Client: My target is a DUF86 domain-containing protein from Acidithiobacillaceae: MPESSELMSALDAVHGRIEVLARRQATGMALPELVAAAVEEAAAMLRIMLSAEHKSYTSDADLLALWKALVKGSPHWNTIRDNCRELIYYQNCLRAERGDALPTRPDRMVMHTLRHIHLYLRSYVEQHGGGQV

My starting binder is an antibody Fv: VH: EVQLVQSGAEVKKPGASVKVSCKASGYTFTGYYMHWVRQAPGQGLEWIGGIYPEFGAEFYRRKFQGRVTMTADTSTSTVYMELSSLRSEDTAVYYCARVGESGYSFEYWGQGTLVTVSS VL: DVQVTQSPSSLSASVGDRVTITCRSSESPLLRAGNDELSWYLHKPGKAPQLLIYEASNRASGVPDRFSGSGSGTDFTLTISSLQPEDFATYYCQQDIGHRFTFGQGTKVEIK

Co-folded model of the target and the binder:
């Protein structure tokens, strides 16, 4: 119960940052900056869940490495795999100067993807009390 | 078990629209993207797009952008795909499909819905 | 869009033959968000496609071990070690990058 309350508070703090990011997106934040911030917030959420699941990760783990650590032995996390892959794909496209490979309105898709990760994790914590599958 | 059950065959005239449904059961509906794939006669499989039901977040292949709309009804666990401005080349079997638990591959498929566009 | 090219477009073979189908993806491996994002499907008329291989080399549940996948980067192979009568079908490879799915044009395997 206390750990579940602490998890909810940590996820709610990320939600606050996501909504600030959404306002910056709506006022014209550059796409590379937006994607980088979204990757950071997704990583923050995965670290929260890794700690709650008592799973370790290296301090330099990127988003995909964080997801891989989280999913090990717990396949229900596959539901957010696609969201993490989407964010990494956008980052890869931008780094490779392949903006032509991005979807229509990638700024909107980044924010939808990030909000989905948050909603999924928050719902999971509410339903499972922060520990049990 | 995961099951995807689609609406029945449709016959449409060029310029009309069609809306195909896919009712899901056996899993947490809001937790997965639902995709649509079609096959025209004598042609291969073609991915159309997908939707995440929780937010109505949509991804469409560029050639369908502007003609396709996907929606979800979480109360009935049903996804809809609407294709507008139909042409004879849109005649195809339309499948809904969901990715599997262990990969990025379509493990679960609906039975298919034949859409025929003819004068 | 990513282009995925299969070879051959069709082939004829006898029961018991070894069959090899290849798939080449036009997309750079650098855009991928993970390991090899290539799958193989079997499709028979009037039925939904059936997943055979995911992530280049992993057999899906219930798929016989005569089916195997290999390859990496841009070049991938499906092998049927001993063709059975039920293997008469069209086979598709499929590339997934960032929730963008592209199927190859298909390979029709016909029994002699």
């Amino acid at each position: 119960m206390p750990e579940s309350s602490e998890l909810m508070s940590a996820l709610d703090a990320v939600h606050g940052r996501i909504e600030v990011l959404a306002r910056r997106q709506a006022t014209g934040m550059a796409l590379p900056e937006l994607v980088a911030a979204a990757v950071e917030e997704a990583a923050a959420m995965l670290r929260i869940m890794l700690s709650a699941e008592h799973k370790s990760y290296t301090s330099d783990a990127d988003l995909l490495a964080l997801w891989k650590a989280l999913v090990k032995g717990s396949p229900h996390w596959n539901t957010i795999r696609d969201n993490c892959r989407e964010l990494i794909y956008y980052q890869n496209c931008l780094r490779a100067e392949r903006g032509d490979a991005l979807p229509t309105r990638p700024d909107r898709m980044v924010m939808h993807t990030l909000r989905h990760i948050h909603l999924y994790l928050r719902s999971y914590v509410e339903q499972h009390g922060g520990g049990q599958v | 078990e995961v099951q995807l059950v689609q609406s029945g065959a449709e016959v449409k005239k060029p310029g009309a629209s069609v809306k195909v449904s896919c009712k899901a059961s056996g899993y947490t509906f809001t937790g997965y993207y639902m995709h649509w794939v079609r096959q025209a006669p004598g042609q291969g499989l073609e991915w159309i797009g997908g939707i995440y039901p929780e937010f109505g977040a949509e991804f469409y292949r560029r050639k369908f952008q502007g003609r396709v709309t996907m929606t979800a009804d979480t109360s009935t666990s049903t996804v809809y795909m609407e294709l507008s401005s139909l042409r004879s080349e849109d005649t195809a079997v339309y499948y809904c499909a969901r990715v599997g638990e262990s990969g990025y591959s379509f493990e679960y498929w609906g039975q298919g819905t034949l859409v025929t566009v003819s004068s | 869009d990513v282009q995925v090219t299969q070879s051959p477009s069709s082939l004829s073979a006898s029961v018991g033959d070894r069959v090899t189908i290849t798939c080449r993806s036009s997309e750079s491996p650098l855009l991928r968000a993970g390991n090899d994002e290539l799958s193989w499907y079997l499709h028979k008329p009037g039925k939904a496609p059936q997943l055979l291989i995911y992530e280049a080399s992993n057999r899906a549940s219930g798929v016989p071990d005569r089916f195997s996948g290999s390859g990496s980067g841009t070049d991938f192979t499906l092998t049927i070690s001993s063709l059975q009568p039920e293997d008469f079908a069209t086979y598709y490879c499929q590339q997934d990058i960032g929730h963008r799915f592209t199927f190859g044009q298909g390979t029709k395997v016909e029994i002699k």

Where do they meet?

Consultant: On a largely helical surface. I number each chain sequentially and mark antibody residues VH or VL; unmarked residues are the target's. R85 forms salt bridges with VL E37 and VL D96 and lies against VH Y104. Nearby, Y89 meets VL L31 and VL I97, while CDR-H2 covers M109, H112 and H116. Every structure here is a prediction, and every effect on binding is computed from those models, not measured.

Client: What happens with VH E54F + VH E101K?

Consultant: This mutant is predicted to be harmful. In the parent sequence, VH E54 in CDR-H2 grazes L119, and VH E101 in CDR-H3 makes a backbone hydrogen bond to N78. The mutant has no reliable binding pose. Added positive charge may suit this arginine-rich site poorly, but neither mutation is isolated.

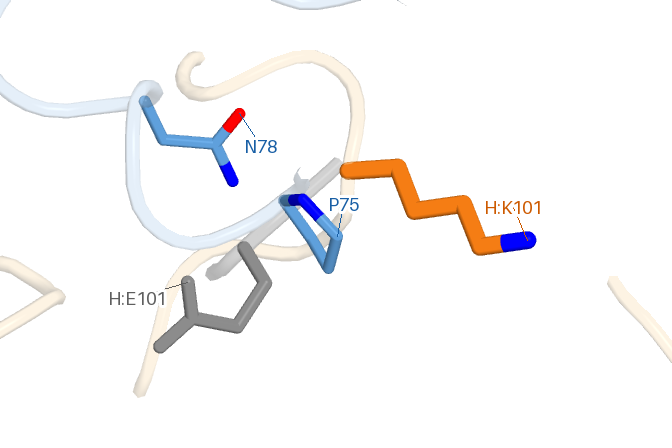
VH E101K near target P75 and N78, with the old side chain gray, the new one orange and target residues blue. The close-ups each come from a single predicted structure, whose polar contacts are dashed; only those that persist from model to model count as bonds in the text.

Client: And VL E27S + VL A33S, both in CDR-L1?

Consultant: The predicted effect is neutral. VL S27 gives up a salt bridge to R98, and VL S33 only brushes R85 and I88, where alanine packed. The antibody shifts and gains CDR-H2 contacts with P103, T104 and M109, which may compensate. Neutral mutants, like harmful ones, are not carried forward.

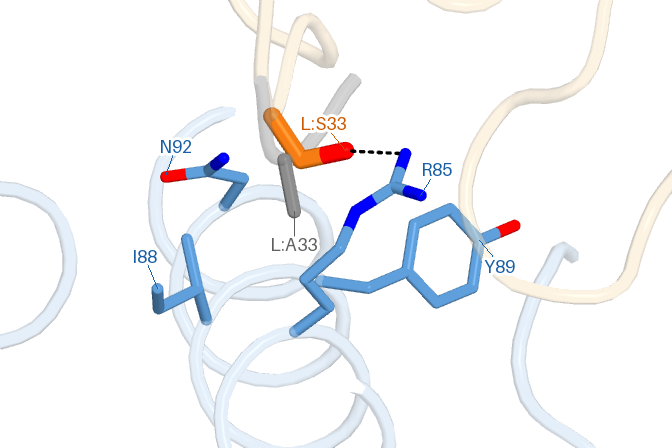
VL A33S beside target R85, I88, Y89 and N92.

Client: How about VH F55W + VL I97F?

Consultant: That pair is predicted to be harmful. VH F55 in CDR-H2 rests against R115, H116 and L119, and VL I97 in CDR-L3 against Y89. Larger rings might crowd these spots, but there is no trustworthy mutant pose to confirm it.

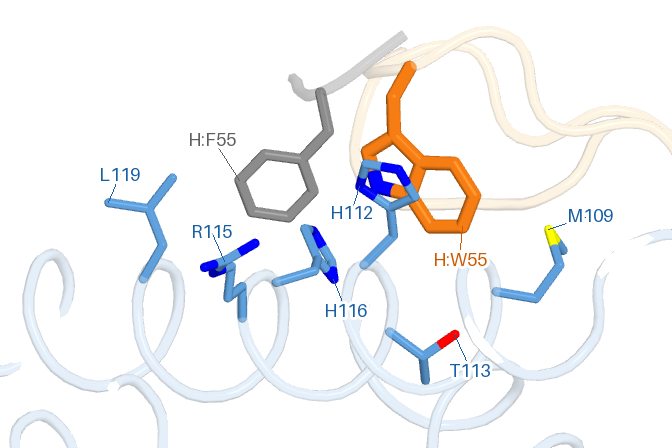
VH F55W among target M109, H112, R115, H116 and L119.

Client: What does VH F55H + VH G103E do?

Consultant: It is predicted to be harmless, with no gain. VH H55 lies against H112 instead of phenylalanine's partners, and VH E54 gains a hydrogen bond to H116, perhaps an even trade. In CDR-H3, VH E103 just reaches R81, where glycine had no consistent contact.

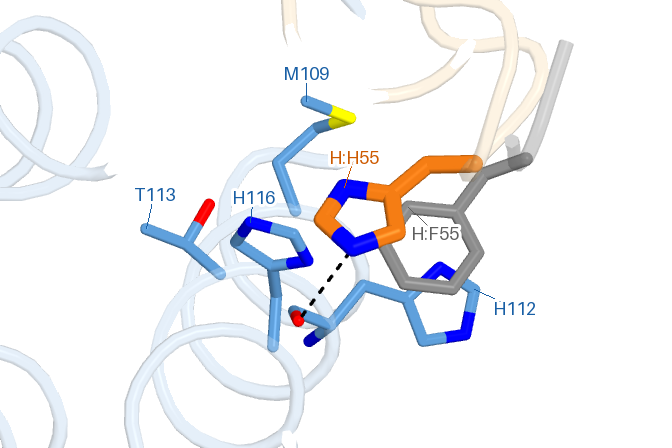
VH F55H near target M109, H112, T113 and H116, with the old binder laid onto the new pose.

Client: And VH E54L + VL R32G?

Consultant: Here the predicted effect is negative. VH E54 has little contact to lose, while VL R32 in CDR-L1 hydrogen-bonds to N92 through its backbone. Glycine could still make that bond but may loosen the loop. That is conjecture, since the mutant cannot be placed with confidence.

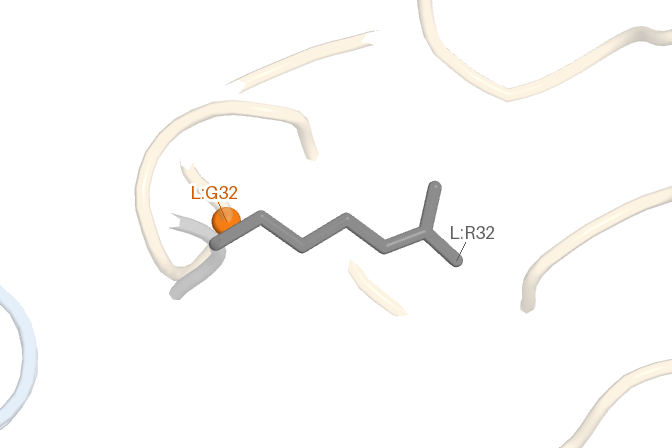
VL R32G, with no target residue close enough to draw.

Client: What about VH Y33N + VH F59L?

Consultant: Together they are predicted to be harmful. VH Y33 in CDR-H1 hydrogen-bonds to N83, and VH F59 in CDR-H2 sits against M109. No dependable pose emerges, possibly because the smaller side chains cannot fill the space of the rings.

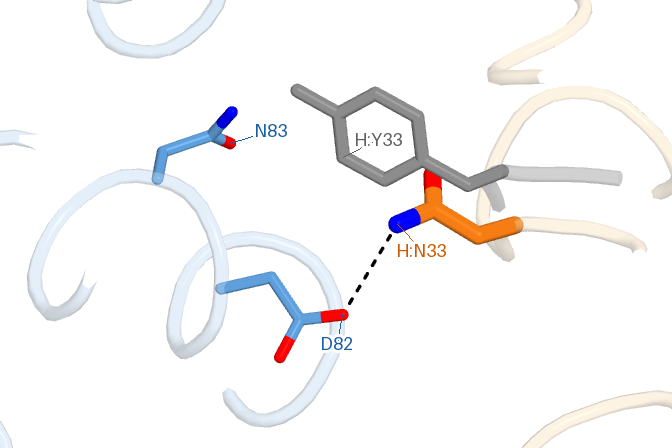
VH Y33N beside target D82 and N83.

Client: How does VL A33V + VL R100I fare?

Consultant: It is predicted to be helpful and becomes the parent sequence. VL V33 keeps alanine's packing against R85 and I88 and adds Y89, so a little more nonpolar bulk seems to fit. In CDR-L3, VL R100I exchanges a faint touch on P103 for one on Y89 and removes a positive charge. The pose shifts, bringing VH F55 onto M109, VH F59 onto P103 and VL L30 onto A96. Either mutation could be responsible.

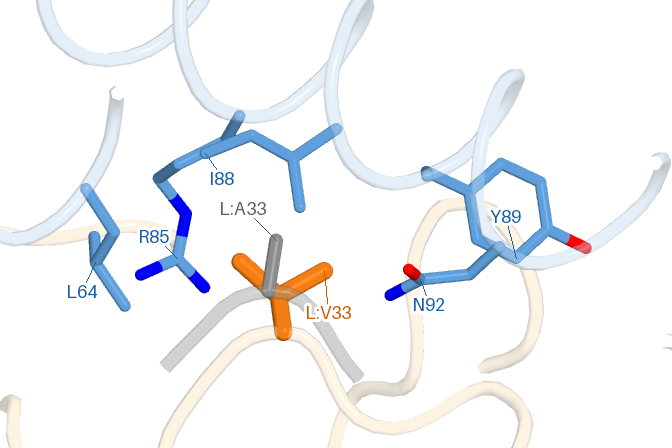
VL A33V among target L64, R85, I88, Y89 and N92.

Client: And VH G103T + VL L30H?

Consultant: The predicted effect is strongly negative. In the new parent sequence, VH G103 makes a backbone hydrogen bond to R81, and VL L30 in CDR-L1 covers A96. Branched threonine may distort a turn that glycine allows, or histidine may fit poorly. Without a credible mutant pose, the cause stays open.

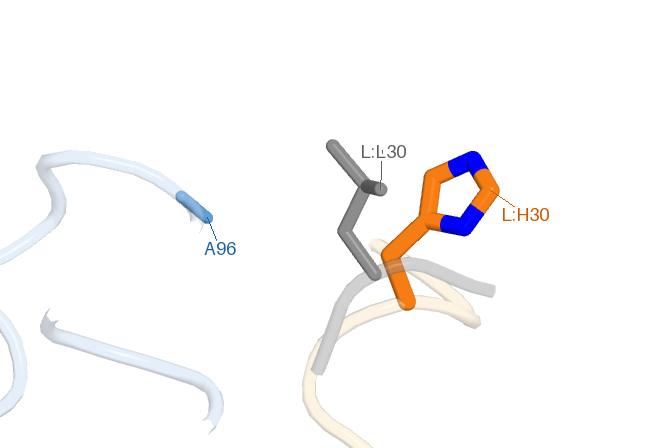
VL L30H beside target A96.

Client: What comes of VH E101D + VL R32Y?

Consultant: This mutant is predicted to be harmless but no better. VH D101 makes backbone hydrogen bonds to N78 and R81, where glutamate now only skims N78. VL Y32 keeps the backbone bond to N92, which evidently needs no arginine. As the pose shifts, VL E27 gains a salt bridge to R98 while VL D36 loses one to K68.

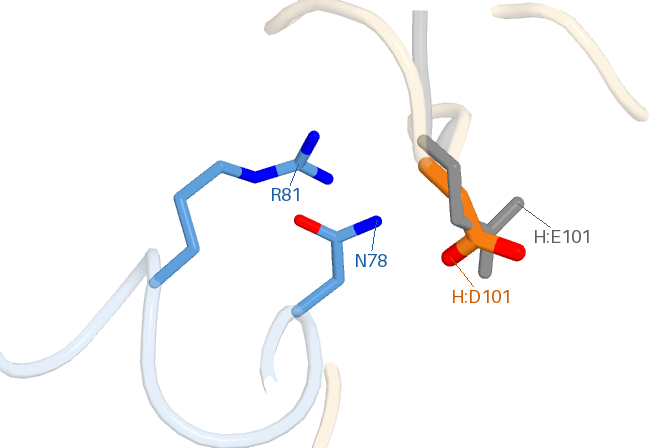
VH E101D near target N78 and R81, with the old binder laid onto the new pose.

Client: And VH G103Y + VL E37Y?

Consultant: Their predicted effect is negative. VH Y103 loses glycine's backbone bond to R81, and VL Y37 in CDR-L1 loses glutamate's packing and salt bridge with R85. Both tyrosines merely graze those arginines, and the bridge from VL D36 to K68 also goes. Neutral rings probably cannot replace this polar pairing.

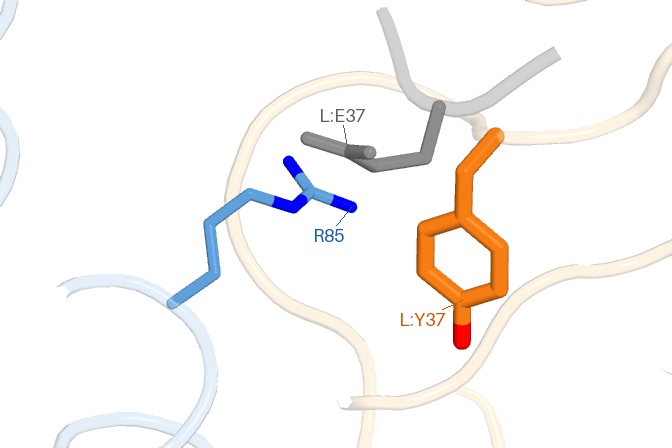
VL E37Y beside target R85.

Client: What about VH A57L + VL I97V?

Consultant: That combination is predicted to be very harmful. VH A57 in CDR-H2 already sits against M109, so leucine may lack room, while VL I97 now touches Y89 only lightly. The mutant's placement is too uncertain to show whether crowding is the cause.

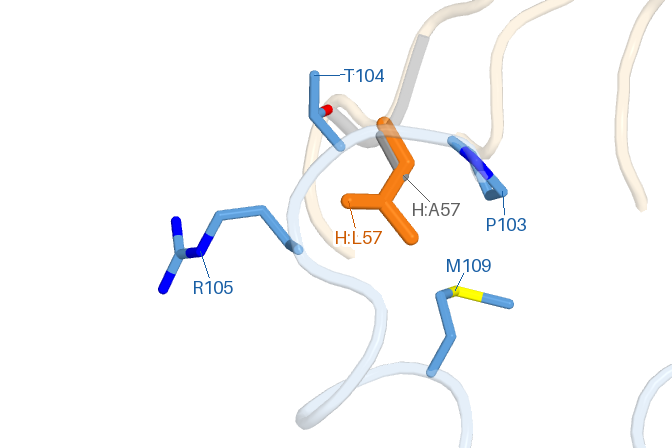
VH A57L near target P103, T104, R105 and M109, with the mutant laid onto the earlier design's pose.

Client: And VL G98V + VL H99F, in CDR-L3?

Consultant: The predicted effect is strongly positive, and both mutations join the parent sequence. Where glycine scarcely reached Y89, VL V98 packs against R85, E86 and Y89. VL F99 gives up histidine's hydrogen bond to E86 but keeps its packing and extends to Y90 and P103. Covering more of these rings with nonpolar side chains plausibly explains the gain. VH Y104 also picks up a hydrogen bond to E86, giving that acid another partner.

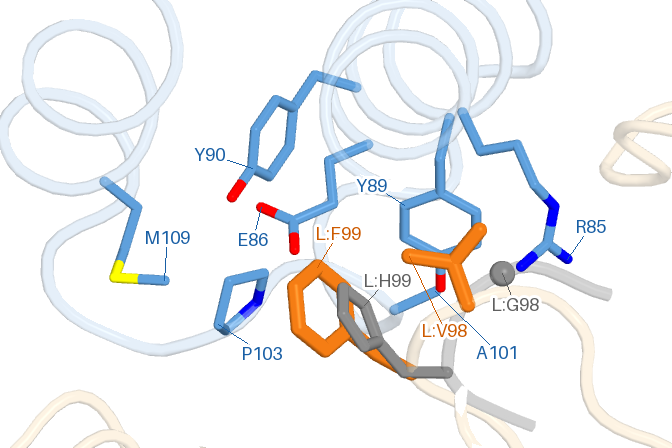
VL G98V + VL H99F among target R85, E86, Y89, Y90 and P103.

Client: How about VL L30E + VL G34E, in CDR-L1?

Consultant: They are predicted to be helpful, and both are carried forward. VL E30 retains leucine's contact with A96 and adds a salt bridge to R98. VL E34 packs against L64, which glycine only brushed, and pairs with K68, R81 and R85. Other pairings rearrange: VL E37 loses its bridges to R81 and R85, while VL E55 gains one to R85. Better charge matching is the likely reason.

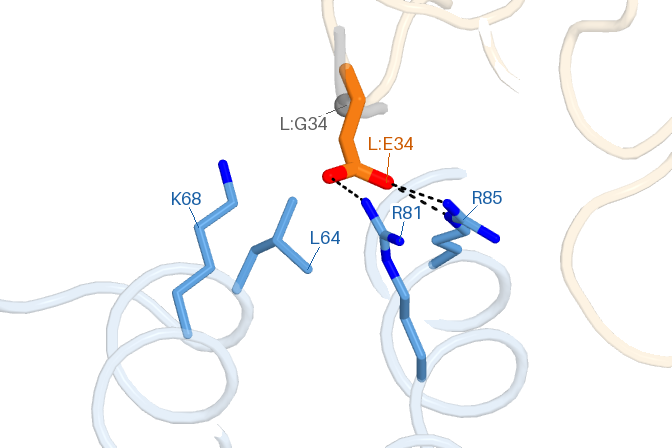
VL G34E among target L64, K68, R81 and R85.

Client: What does VH Y104N + VL E30T do?

Consultant: It is predicted to be harmful. VH Y104 in CDR-H3 lies across D82, R85 and E86, hydrogen-bonding to E86 and the D82 backbone, whereas asparagine holds no lasting contact. VL T30 loses the R98 salt bridge and only skims N92 and A96. Either loss could matter.

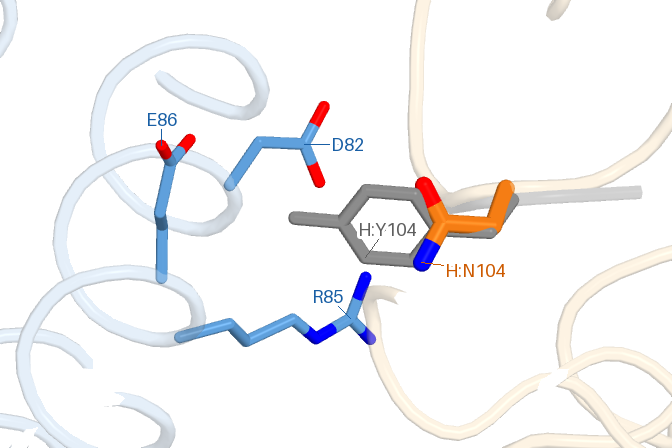
VH Y104N beside target D82, R85 and E86.

Client: And VH G100A + VL R32K?

Consultant: The predicted effect is neutral, so the parent sequence stands. VH position 100 in CDR-H3 makes no consistent target contact with either residue. VL K32 preserves the backbone bond to N92, as tyrosine did.

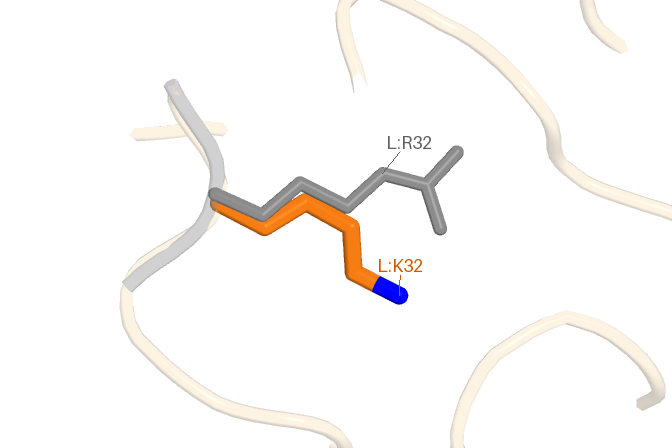
VL R32K, with no target residue near enough to show.

Client: Which design comes out best overall?

Consultant: The one carrying VL L30E + VL A33V + VL G34E + VL G98V + VL H99F + VL R100I, with VH unchanged. Its interface is confidently modelled, and it is predicted to be far better than the start: VH: EVQLVQSGAEVKKPGASVKVSCKASGYTFTGYYMHWVRQAPGQGLEWIGGIYPEFGAEFYRRKFQGRVTMTADTSTSTVYMELSSLRSEDTAVYYCARVGESGYSFEYWGQGTLVTVSS VL: DVQVTQSPSSLSASVGDRVTITCRSSESPELRVENDELSWYLHKPGKAPQLLIYEASNRASGVPDRFSGSGSGTDFTLTISSLQPEDFATYYCQQDIVFIFTFGQGTKVEIK

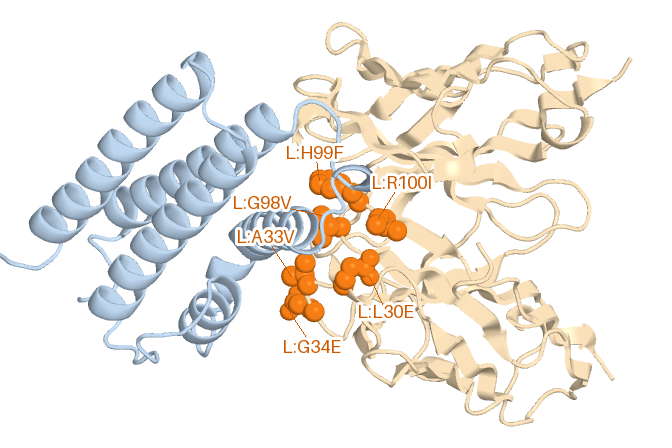
The whole final complex, with the target pale blue, the binder pale orange and side chains that differ from the start as orange spheres.

Client: What does this target want from a binder?

Consultant: The predictions favor nonpolar packing around Y89, from VL L31, VL V33, VL I97, VL V98 and VL F99, whose ring also reaches Y90 and P103. Beside that patch they favor acids: VL E34, VL D36 and VL E55 at the cluster of K68, R81 and R85, and VL E30 at R98. They also favor keeping aromatics, with VH Y104 over D82, R85 and E86, and VH Y33, VH Y52, VH F55 and VH F59 around P103, M109 and H112. VL position 32 bonds through its backbone and accepts arginine, lysine or tyrosine.

Because the mutations come in pairs, the warnings are tentative. The predictions disfavor shrinking those aromatics, adding bulk at VH F55 or VH A57, and removing acids that face R85. Threonine and tyrosine at VH position 103 are also suspect, although glutamate there appears tolerated.